Biochemist: What is the target?

Structural biologist: It is a HigA family addiction module antitoxin from Bacteroidota, or possibly one domain of it. The site is a mostly helical surface, with some loop, that mixes hydrophobic and charged side chains. The structures and outcomes here are all predicted, and none rests on a binding measurement.

Biochemist: The target sequence is: MKQLKLNLWIIIKEETMAKRDVFPDHPGIILKEEFLDQLNIKPGTLAAAIGVSRDRISEIVKGKREITPDTALRLAAFFDMSPDFWMNLQNHYDLVMAERKFSVKVVRAIKLRSRSIIRPQVEQRA

The starting binder is an antibody Fv: VH: QVQLQESGAELMKPGASVKLSCKTSGYTVFYGFMEWLKQRPGHGLEWVGEIQPLARYTKYNEKFKGRATFTADTSSNMAYMQLSSLTTEDSAIYYCARRVPALPYLFNYWGQGTSVTVSS VL: DIVMTQSPSSLSVSAGEKVTLSCKSSQSLFYSYRNTNALAWYQQKPGQAPKLLIYGASNRRSGVPDRFTGSGSGTDFTLTISSVQAEDLAVYYCQNNLTEPPTFGAGTKLELK

Backbone model:
């Protein structure tokens, strides 16, 4: 039991090196790798099937173009899935990428102003 | 390359709860459907259920509903299955697996399996 | 739940022989939306997790040797191995992936004589 704990610590540290795998890929990379490649569907075939330009799908799978609600509805129909899948992928990607660039100082300043503004609520005073 | 690494073997008593883990690499747990399956000797494979963290989605086989609970920790790329009220019928190898998102219940990547033994 | 019935339960053959494994479902697995049969085959070697071999009844997954052929429709399906190799010794499972829950057959164990 005690030796297993030490080995688990070593394994856990090695697995920490894979934290880069938890950052989101662009939703278009997921469309390519987990959908198109798995089903042997070329981007041009998908574009024709859902009634959009080849450039739209090509740019999406290259990670250069977002998945809009219009595209999400079309993909959902084609793959028989909820359009929320695509919208949630895009939303998560956008938020994580924005957070990476967002200033900690701005966050701190907003929190301080919030405490100042919300603090005027009446406290119990004897 | 997608890889699934499961936690080690568990020896449990009836009535206890066990929590199994599945670490993914080469693909984030957040975007995938993580599947859980049970294999007893002589009984083949049973689907326990699935979780998709992005959609805040879980689904359980009715046989395990109320006893199985799926969770995920996307910051560590981990998925978990907790199984409560264990009986000797729960002694099995439990797999985590991934499915093709567009093709329901096609399990294209599998963990190595975790043996759970429940004995009095 | 759809019941999947496999036969035989085990099969002992010599290397190079042709084998045919049977899988029958209690309901049709035809999926009209995709015009395909929602039937998969898995191979499980001793001490290993299952591996997906065939999906849509007849589509080999990338990397699966040509000697593996899936066929059938509706309720009757077969997996054929045209010339059995030593590395093919495994238990083979068929699986319904049309309905929830997905269900598996009990398996056919392939052994070498």
């Amino acid at each position: 039991m005690k030796q297993l704990k030490l080995n688990l610590w070593i394994i856990i540290k090695e697995e920490t090196m894979a934290k880069r795998d938890v950052f989101p890929d662009h939703p278009g990379i997921i469309l390519k790798e987990e959908f198109l490649d798995q089903l042997n569907i070329k981007p041009g075939t998908l574009a024709a099937a859902i009634g959009v330009s080849r450039d739209r799908i090509s740019e999406i799978v290259k990670g250069k173009r977002e998945i809009t609600p219009d595209t999400a509805l079309r993909l959902a129909a084609f793959f028989d899935m909820s359009p929320d899948f695509w919208m949630n992928l895009q939303n998560h990607y956008d938020l994580v990428m924005a957070e990476r660039k967002f200033s900690v100082k701005v966050v701190r300043a907003i929190k301080l102003r919030s405490r100042s503004i919300i603090r005027p609520q009446v406290e119990q005073r004897a | 390359q997608v890889q699934l690494q499961e936690s080690g073997a568990e020896l449990m008593k009836p009535g206890a709860s066990v929590k199994l883990s599945c670490k993914t690499s080469g693909y984030t747990v957040f975007y995938g459907f993580m599947e859980w399956l049970k294999q007893r000797p002589g009984h083949g494979l049973e689907w326990v259920g699935e979780i998709q963290p992005l959609a805040r989605y879980t689904k359980y086989n009715e046989k395990f509903k109320g006893r199985a609970t799926f969770t995920a920790d996307t910051s560590s790329n981990m998925a978990y299955m907790q199984l409560s009220s264990l009986t000797t019928e729960d002694s099995a190898i439990y797999y985590c697996a991934r499915r093709v998102p567009a093709l329901p219940y096609l399990f294209n990547y599998w963990g190595q399996g975790t043996s759970v033994t429940v004995s009095s | 739940d759809i019941v999947m019935t496999q036969s035989p339960s085990s099969l002992s053959v010599s290397a190079g022989e042709k084998v045919t494994l049977s899988c029958k479902s209690s309901q049709s697995l035809f999926y009209s939306y995709r015009n395909t049969n929602a039937l998969a085959w898995y191979q499980q070697k001793p001490g290993q997790a299952p591996k997906l071999l065939i999906y849509g009844a007849s589509n080999r997954r990338s990397g699966v040797p040509d000697r593996f052929t899936g066929s059938g429709s509706g309720t009757d399906f077969t997996l054929t191995i045209s010339s059995v190799q030593a590395e093919d010794l495994a238990v083979y499972y068929c699986q319904n992936n049309l309905t929830e829950p997905p269900t598996f057959g009990a398996g056919t164990k392939l052994e070498l004589k």

Structural biologist: The starting Fv has no reliably modelled position on the target. Numbering is sequential along each chain. Binder residues carry VH or VL, and all others are the target's. Each mutant is made from, and compared with, the incumbent, the best design so far.

Biochemist: Would VH P53L/V100I be preferred over the starting design for engaging the target?

Structural biologist: Yes, it is predicted to bind better, and becomes the incumbent. VH Ile100, in CDR-H3, grazes Glu34, Gln38 and Leu39, while VH Leu53, in CDR-H2, makes no lasting contact. Both add hydrophobic bulk, but such slight contacts don't explain the gain, and neither substitution can be credited alone.

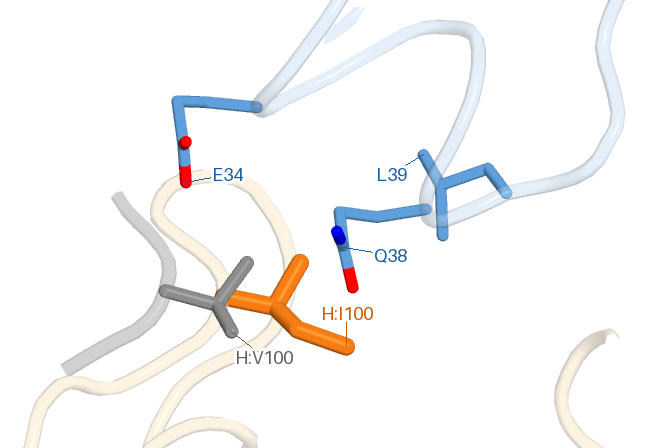
VH V100I beside Glu34, Gln38 and Leu39, with the old side chain gray, the new one orange and target residues blue. Only one of the repeated predictions is pictured each time, with dashes for its possible hydrogen bonds; a bond that most other predictions lack is treated as absent in the text.

Biochemist: Would you expect VH F30Y to loosen the hold?

Structural biologist: No, the predicted hold is about the same, so the incumbent stays. Either ring at this CDR-H1 position rests against His92, and the hydroxyl finds no partner. VH Phe33 and VH Leu54 pick up Phe85 while VH Asn77 leaves Val22, with no net benefit.

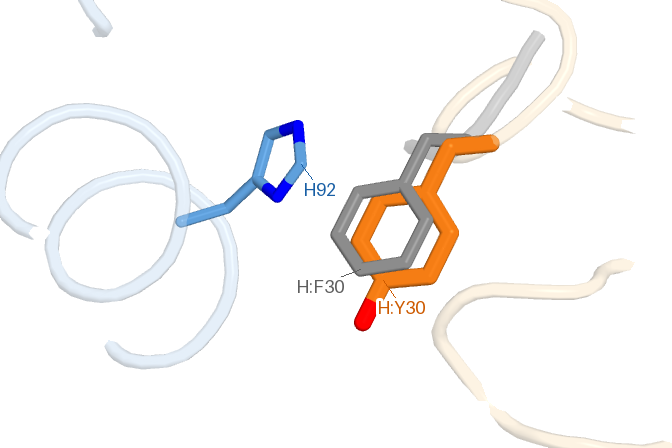
VH F30Y with the target's His92.

Biochemist: How does binding shift, if at all, with VH R98L/VL Y55F?

Structural biologist: It shifts far downward in the prediction. VH Arg98, in CDR-H3, has no stable contact in the incumbent, and framework VL Tyr55 only brushes Gln38 and Leu39. With the charge and the hydroxyl gone, the Fv can't be placed reliably. Either loss could be responsible.

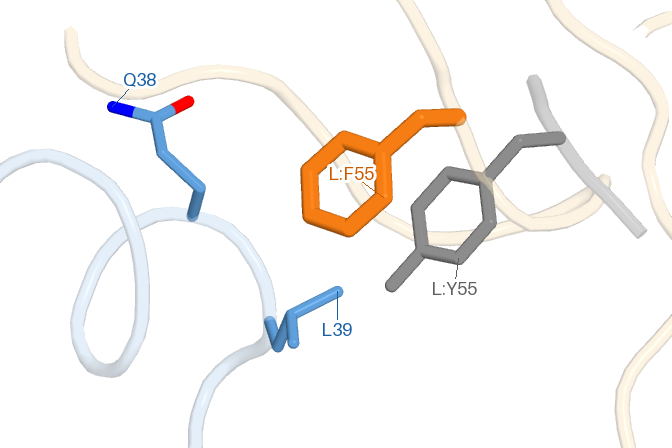
VL Y55F near Gln38 and Leu39.

Biochemist: Is complex formation favoured or disfavoured by VH I100T/Y109S?

Structural biologist: Disfavoured, by prediction. In the incumbent's CDR-H3, VH Ile100 lightly touches Glu34, Gln38 and Leu39, and VH Tyr109 hydrogen-bonds to Gln38. The mutant's placement is uncertain. Serine keeps a hydroxyl but probably lacks the reach, and threonine offers less nonpolar surface.

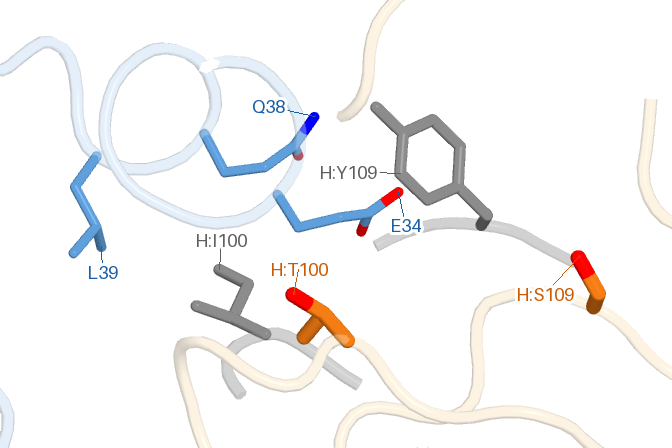
VH I100T/Y109S with Glu34, Gln38 and Leu39.

Biochemist: Would VH I100N/Y109N be preferred over the incumbent?

Structural biologist: No, the incumbent is predicted to bind better. Amides could in principle pair with Gln38, yet no dependable binding arrangement emerges. Together, these mutants suggest that smaller polar side chains can't replace the isoleucine and tyrosine, though neither shows which position matters more.

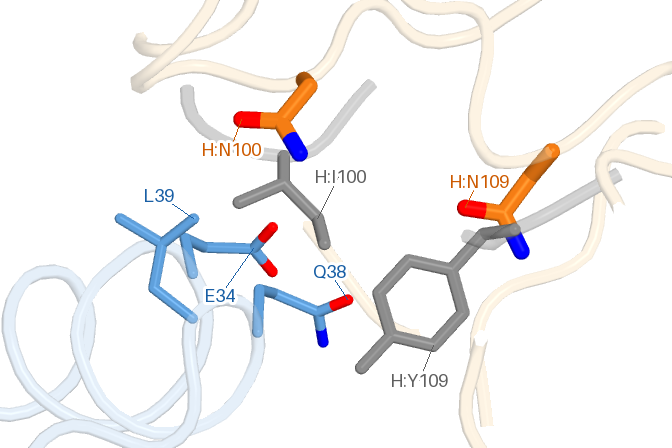
VH I100N/Y109N with Glu34, Gln38 and Leu39.

Biochemist: Would you expect VH L103E to weaken the grip?

Structural biologist: Yes, the predicted grip loosens greatly. VH Leu103, in CDR-H3, lies against Leu39, and with glutamate the model no longer settles on one complex. A carboxylate is costly to strip of water, and a leucine partner presumably offers nothing in return.

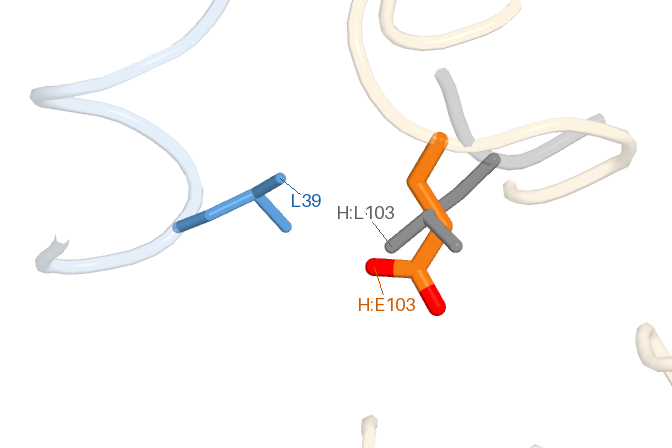
VH L103E beside Leu39.

Biochemist: Can you tell me how binding shifts with VH A55L?

Structural biologist: Predicted binding shifts far upward, and this mutant is the new incumbent. Alanine at this CDR-H2 position has no consistent partner, whereas leucine reaches Asp84 and Phe85. VH Phe33 and VH Leu54 also close on Phe85, and VH Phe33 touches Met81, while VH Asn77 leaves Val22. The longer side chain seems to complete a hydrophobic cluster around Phe85.

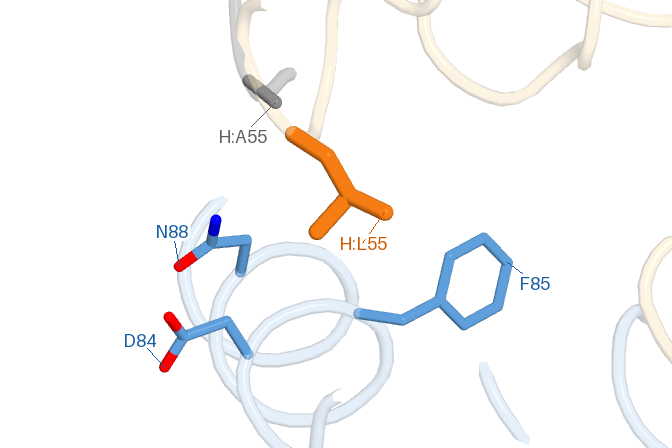
VH A55L with Asp84, Phe85 and Asn88.

Biochemist: Does VL Y33H/R34F favour or disfavour the complex?

Structural biologist: It favours the modelled complex and is carried forward. In CDR-L1, VL His33 keeps the tyrosine's packing on Asp80 and adds hydrogen bonds to the backbone of Ala77 and Phe78. VL Phe34 gives up the arginine's bond to the Phe78 backbone and lies against Phe79. The pair appears to retain backbone bonding while adding aromatic contact, though their shares can't be separated. VL Tyr31 also bonds to Asp80, VH Ile100 meets Gln38 and VH Ala102 meets Leu39, while VH Phe33 loses Met81.

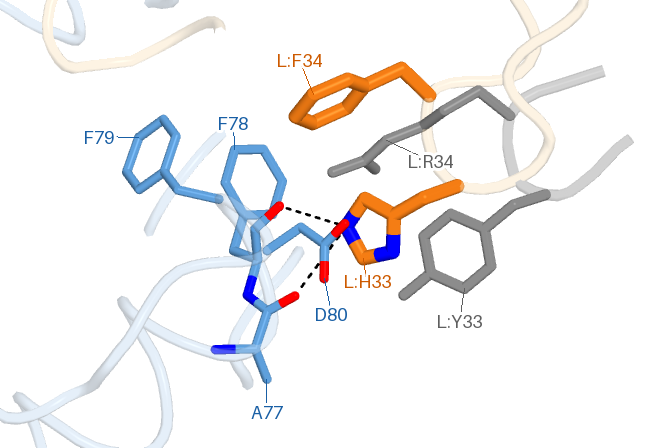
VL Y33H/R34F with Ala77, Phe78, Phe79 and Asp80.

Biochemist: Would VH Y31W engage the target better than the incumbent?

Structural biologist: Yes, it is predicted to bind better, and takes over. Tyrosine at this CDR-H1 position hydrogen-bonds to Asp25 and contacts Ile30 and Leu89. Tryptophan drops the bond, keeps both hydrophobic partners and extends to Glu34. Broader coverage apparently outweighs the lost polar contact.

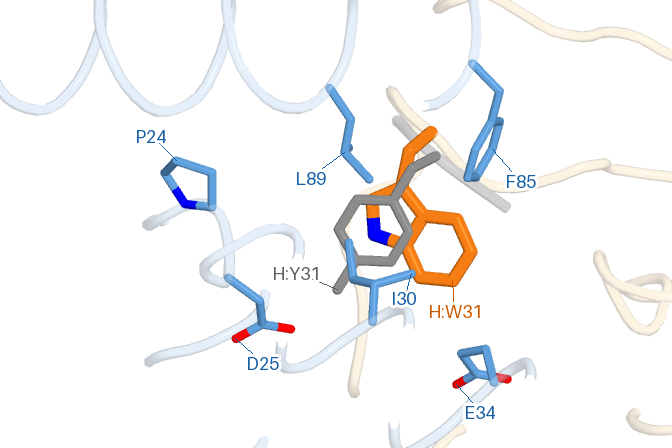
VH Y31W among Asp25, Ile30, Glu34 and Leu89.

Biochemist: Would you expect VH Y27K to loosen the hold?

Structural biologist: Yes, the computed hold is far weaker. VH Tyr27, in CDR-H1, only skims Arg20 and Asp21. Lysine forms a salt bridge with Glu33, but the Fv moves. VH Gly26 and VH Leu54 lose their backbone hydrogen bonds to Asp21 and Asn88 respectively, and VH Leu54 trades Phe85 for His92. New contacts with Asn88 and Val22 don't compensate. The tyrosine may be supporting the loop's shape.

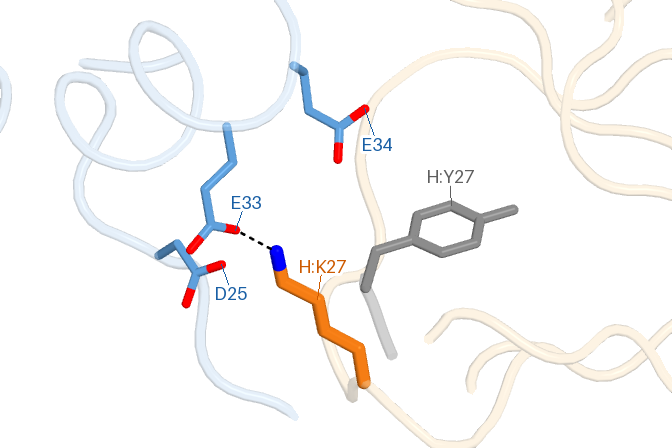
VH Y27K with Asp25, Glu33 and Glu34, the old binder overlaid on the new position.

Biochemist: Which way, if any, does VH L54H shift binding?

Structural biologist: Far downward, as modelled. VH Leu54, in CDR-H2, nestles against Phe85, Asn88 and Leu89. Histidine keeps the backbone bond to Asn88 and touches Phe85 and Leu89, but loses the packing on Asn88. VH Leu55 also leaves Phe85 and VL Tyr55 leaves Leu39, although VH Phe30 gains Leu89. A flat, polar ring probably fits this hydrophobic cluster poorly.

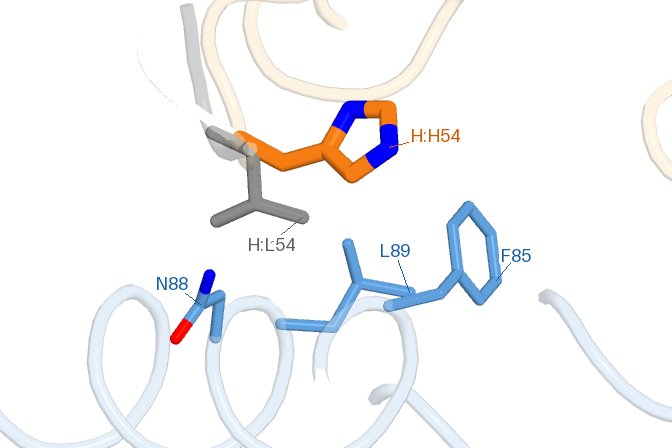
VH L54H with Phe85, Asn88 and Leu89.

Biochemist: Is complex formation favoured or disfavoured by VH T28E?

Structural biologist: Neither, as it is predicted to be essentially unaffected, and the incumbent stays. Threonine at this CDR-H1 position rests on Asp21. Glutamate instead contacts Val22 and Pro24 and hydrogen-bonds to His92. VH Gly26 loses its bond to Asp21, and VH Asn77 exchanges Asp21 for Val22. Gains and losses seem to cancel.

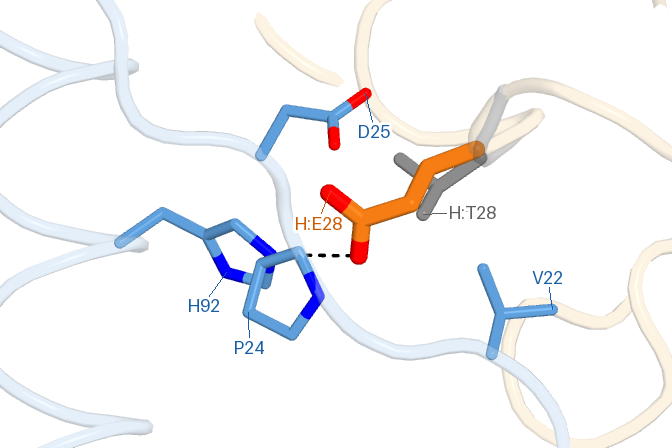
VH T28E with Val22, Pro24, Asp25 and His92, the old binder overlaid on the new position.

Biochemist: Would VH P101K/VL Y55L be preferred over the incumbent?

Structural biologist: No, the incumbent is predicted to bind far better. In CDR-H3, VH Lys101 keeps the proline's contacts with Glu34 and Phe35 and adds a salt bridge to Glu34. VL Leu55, however, hardly reaches Leu39, which the tyrosine lies against. The Fv shifts, VH Gly26 and VH Asn77 lose Asp21, and VH Ile100 loses Gln38. The cause could be the loss of proline's rigidity, the tyrosine's reach, or both.

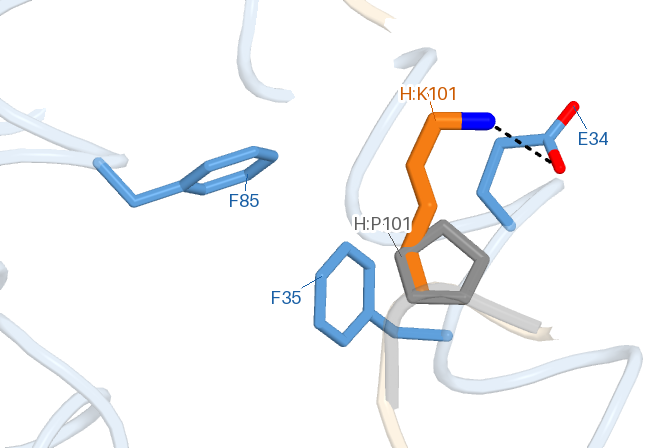
VH P101K with Glu34, Phe35 and Phe85, the old binder overlaid on the new position.

Biochemist: Would you expect VH R98K to weaken the grip?

Structural biologist: No, the predicted grip is about the same, and arginine stays. VH Arg98 now forms a salt bridge with Glu34, and lysine preserves it. Only the contact of VH Asn77 with Asp21 disappears. Positive charge seems to matter more than the group that carries it.

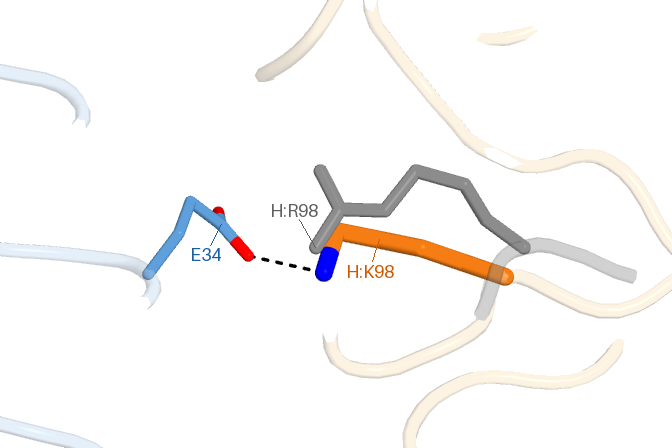
VH R98K with Glu34.

Biochemist: How does binding shift with VH F30Y on the present incumbent?

Structural biologist: It doesn't shift appreciably in the prediction, so phenylalanine stays. Both rings lie against His92, and the hydroxyl again adds no contact.

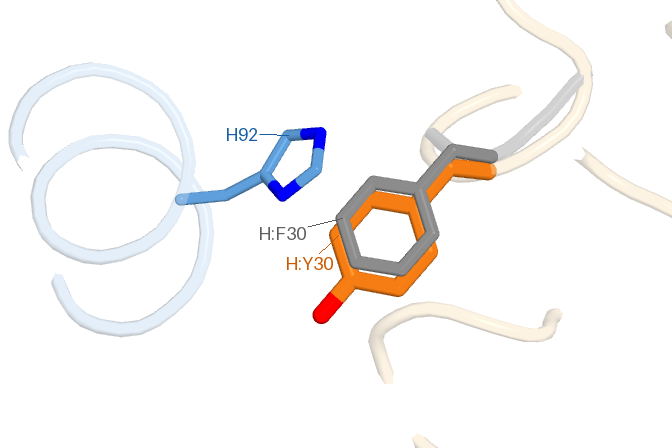
VH F30Y beside His92.

Biochemist: Does VH Y27K/F30Y favour or disfavour the complex?

Structural biologist: It strongly disfavours the modelled complex. VH Lys27 merely grazes Asp25. VH Tyr30 keeps His92, reaches Pro24 and bonds to the Asp25 backbone, but the Fv is displaced. The backbone bonds to Asp21 and Asn88 break again, and VH Leu54 moves from Phe85 to His92. Since VH F30Y alone is neutral and VH Y27K alone does similar damage, the change at VH position 27 is the likely cause.

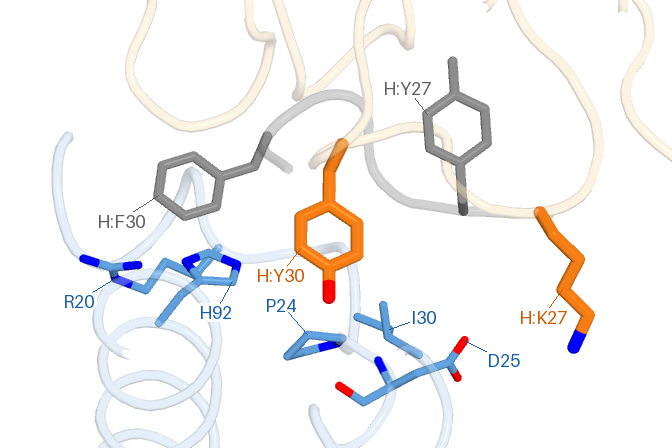
VH Y27K/F30Y with Arg20, Pro24, Asp25, Ile30 and His92.

Biochemist: Would VH F30Y/T58I engage the target better than the incumbent?

Structural biologist: No, neither is predicted to bind better, so the incumbent stays. VH Tyr30 rests on His92 as phenylalanine does. At VH position 58, in CDR-H2, neither threonine nor isoleucine holds a contact, so the extra hydrophobic surface apparently goes unused.

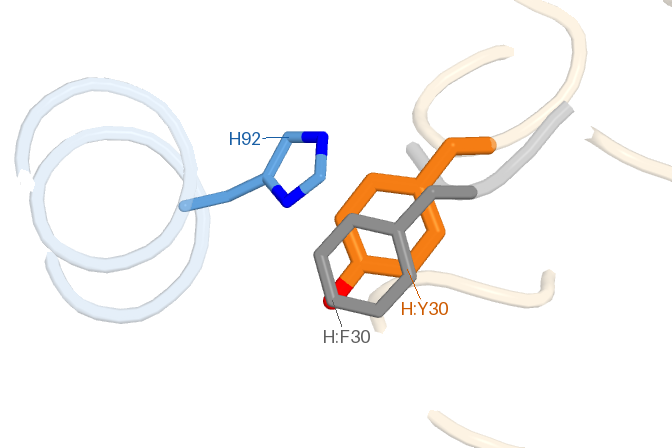
VH F30Y with His92.

Biochemist: Which design is best overall?

Structural biologist: The one carrying VH Y31W/P53L/A55L/V100I and VL Y33H/R34F. It is predicted to bind far better than the starting Fv, with a confidently modelled interface.

Its sequence is: VH: QVQLQESGAELMKPGASVKLSCKTSGYTVFWGFMEWLKQRPGHGLEWVGEIQLLLRYTKYNEKFKGRATFTADTSSNMAYMQLSSLTTEDSAIYYCARRIPALPYLFNYWGQGTSVTVSS VL: DIVMTQSPSSLSVSAGEKVTLSCKSSQSLFYSHFNTNALAWYQQKPGQAPKLLIYGASNRRSGVPDRFTGSGSGTDFTLTISSVQAEDLAVYYCQNNLTEPPTFGAGTKLELK

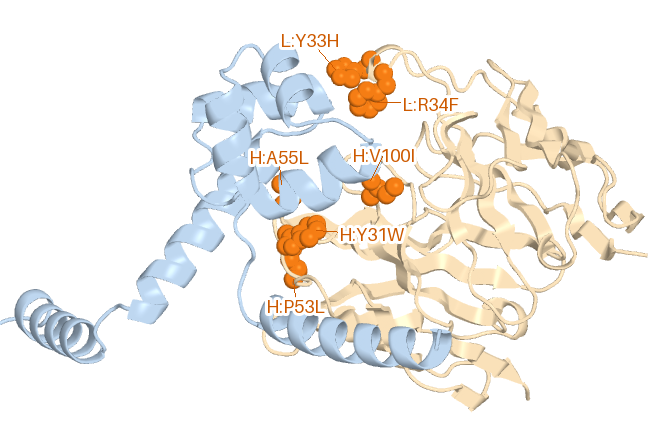
The final complex, with the target pale blue, the binder pale orange and side chains that differ from the start as orange spheres.

Biochemist: So what does this target want from a binder?

Structural biologist: The predictions favour hydrophobic coverage of two patches. Around Phe85 and Leu89, that means leucines at VH 54 and 55, VH Phe33, and VH Trp31 extending across Ile30. Around Phe35, Gln38 and Leu39, it means the nonpolar run of VH Ile100, VH Pro101, VH Ala102 and VH Leu103, supported by VL Tyr55.

Polar contacts complement these patches: arginine or lysine at VH 98 for Glu34, and backbone bonds from VH Gly26 to Asp21 and from VH Leu54 to Asn88. In CDR-L1, the favoured pair is VL His33 for the Ala77 and Phe78 backbone with VL Phe34 for Phe79. VH 30 accepts phenylalanine or tyrosine, and VH 28 tolerates glutamate.

The predictions argue against glutamate at VH 103, histidine at VH 54, lysine at VH 27, and smaller polar residues at VH 100 and 109 together. They also warn against chasing salt bridges, since both mutants that add one displace the Fv and are expected to bind far worse.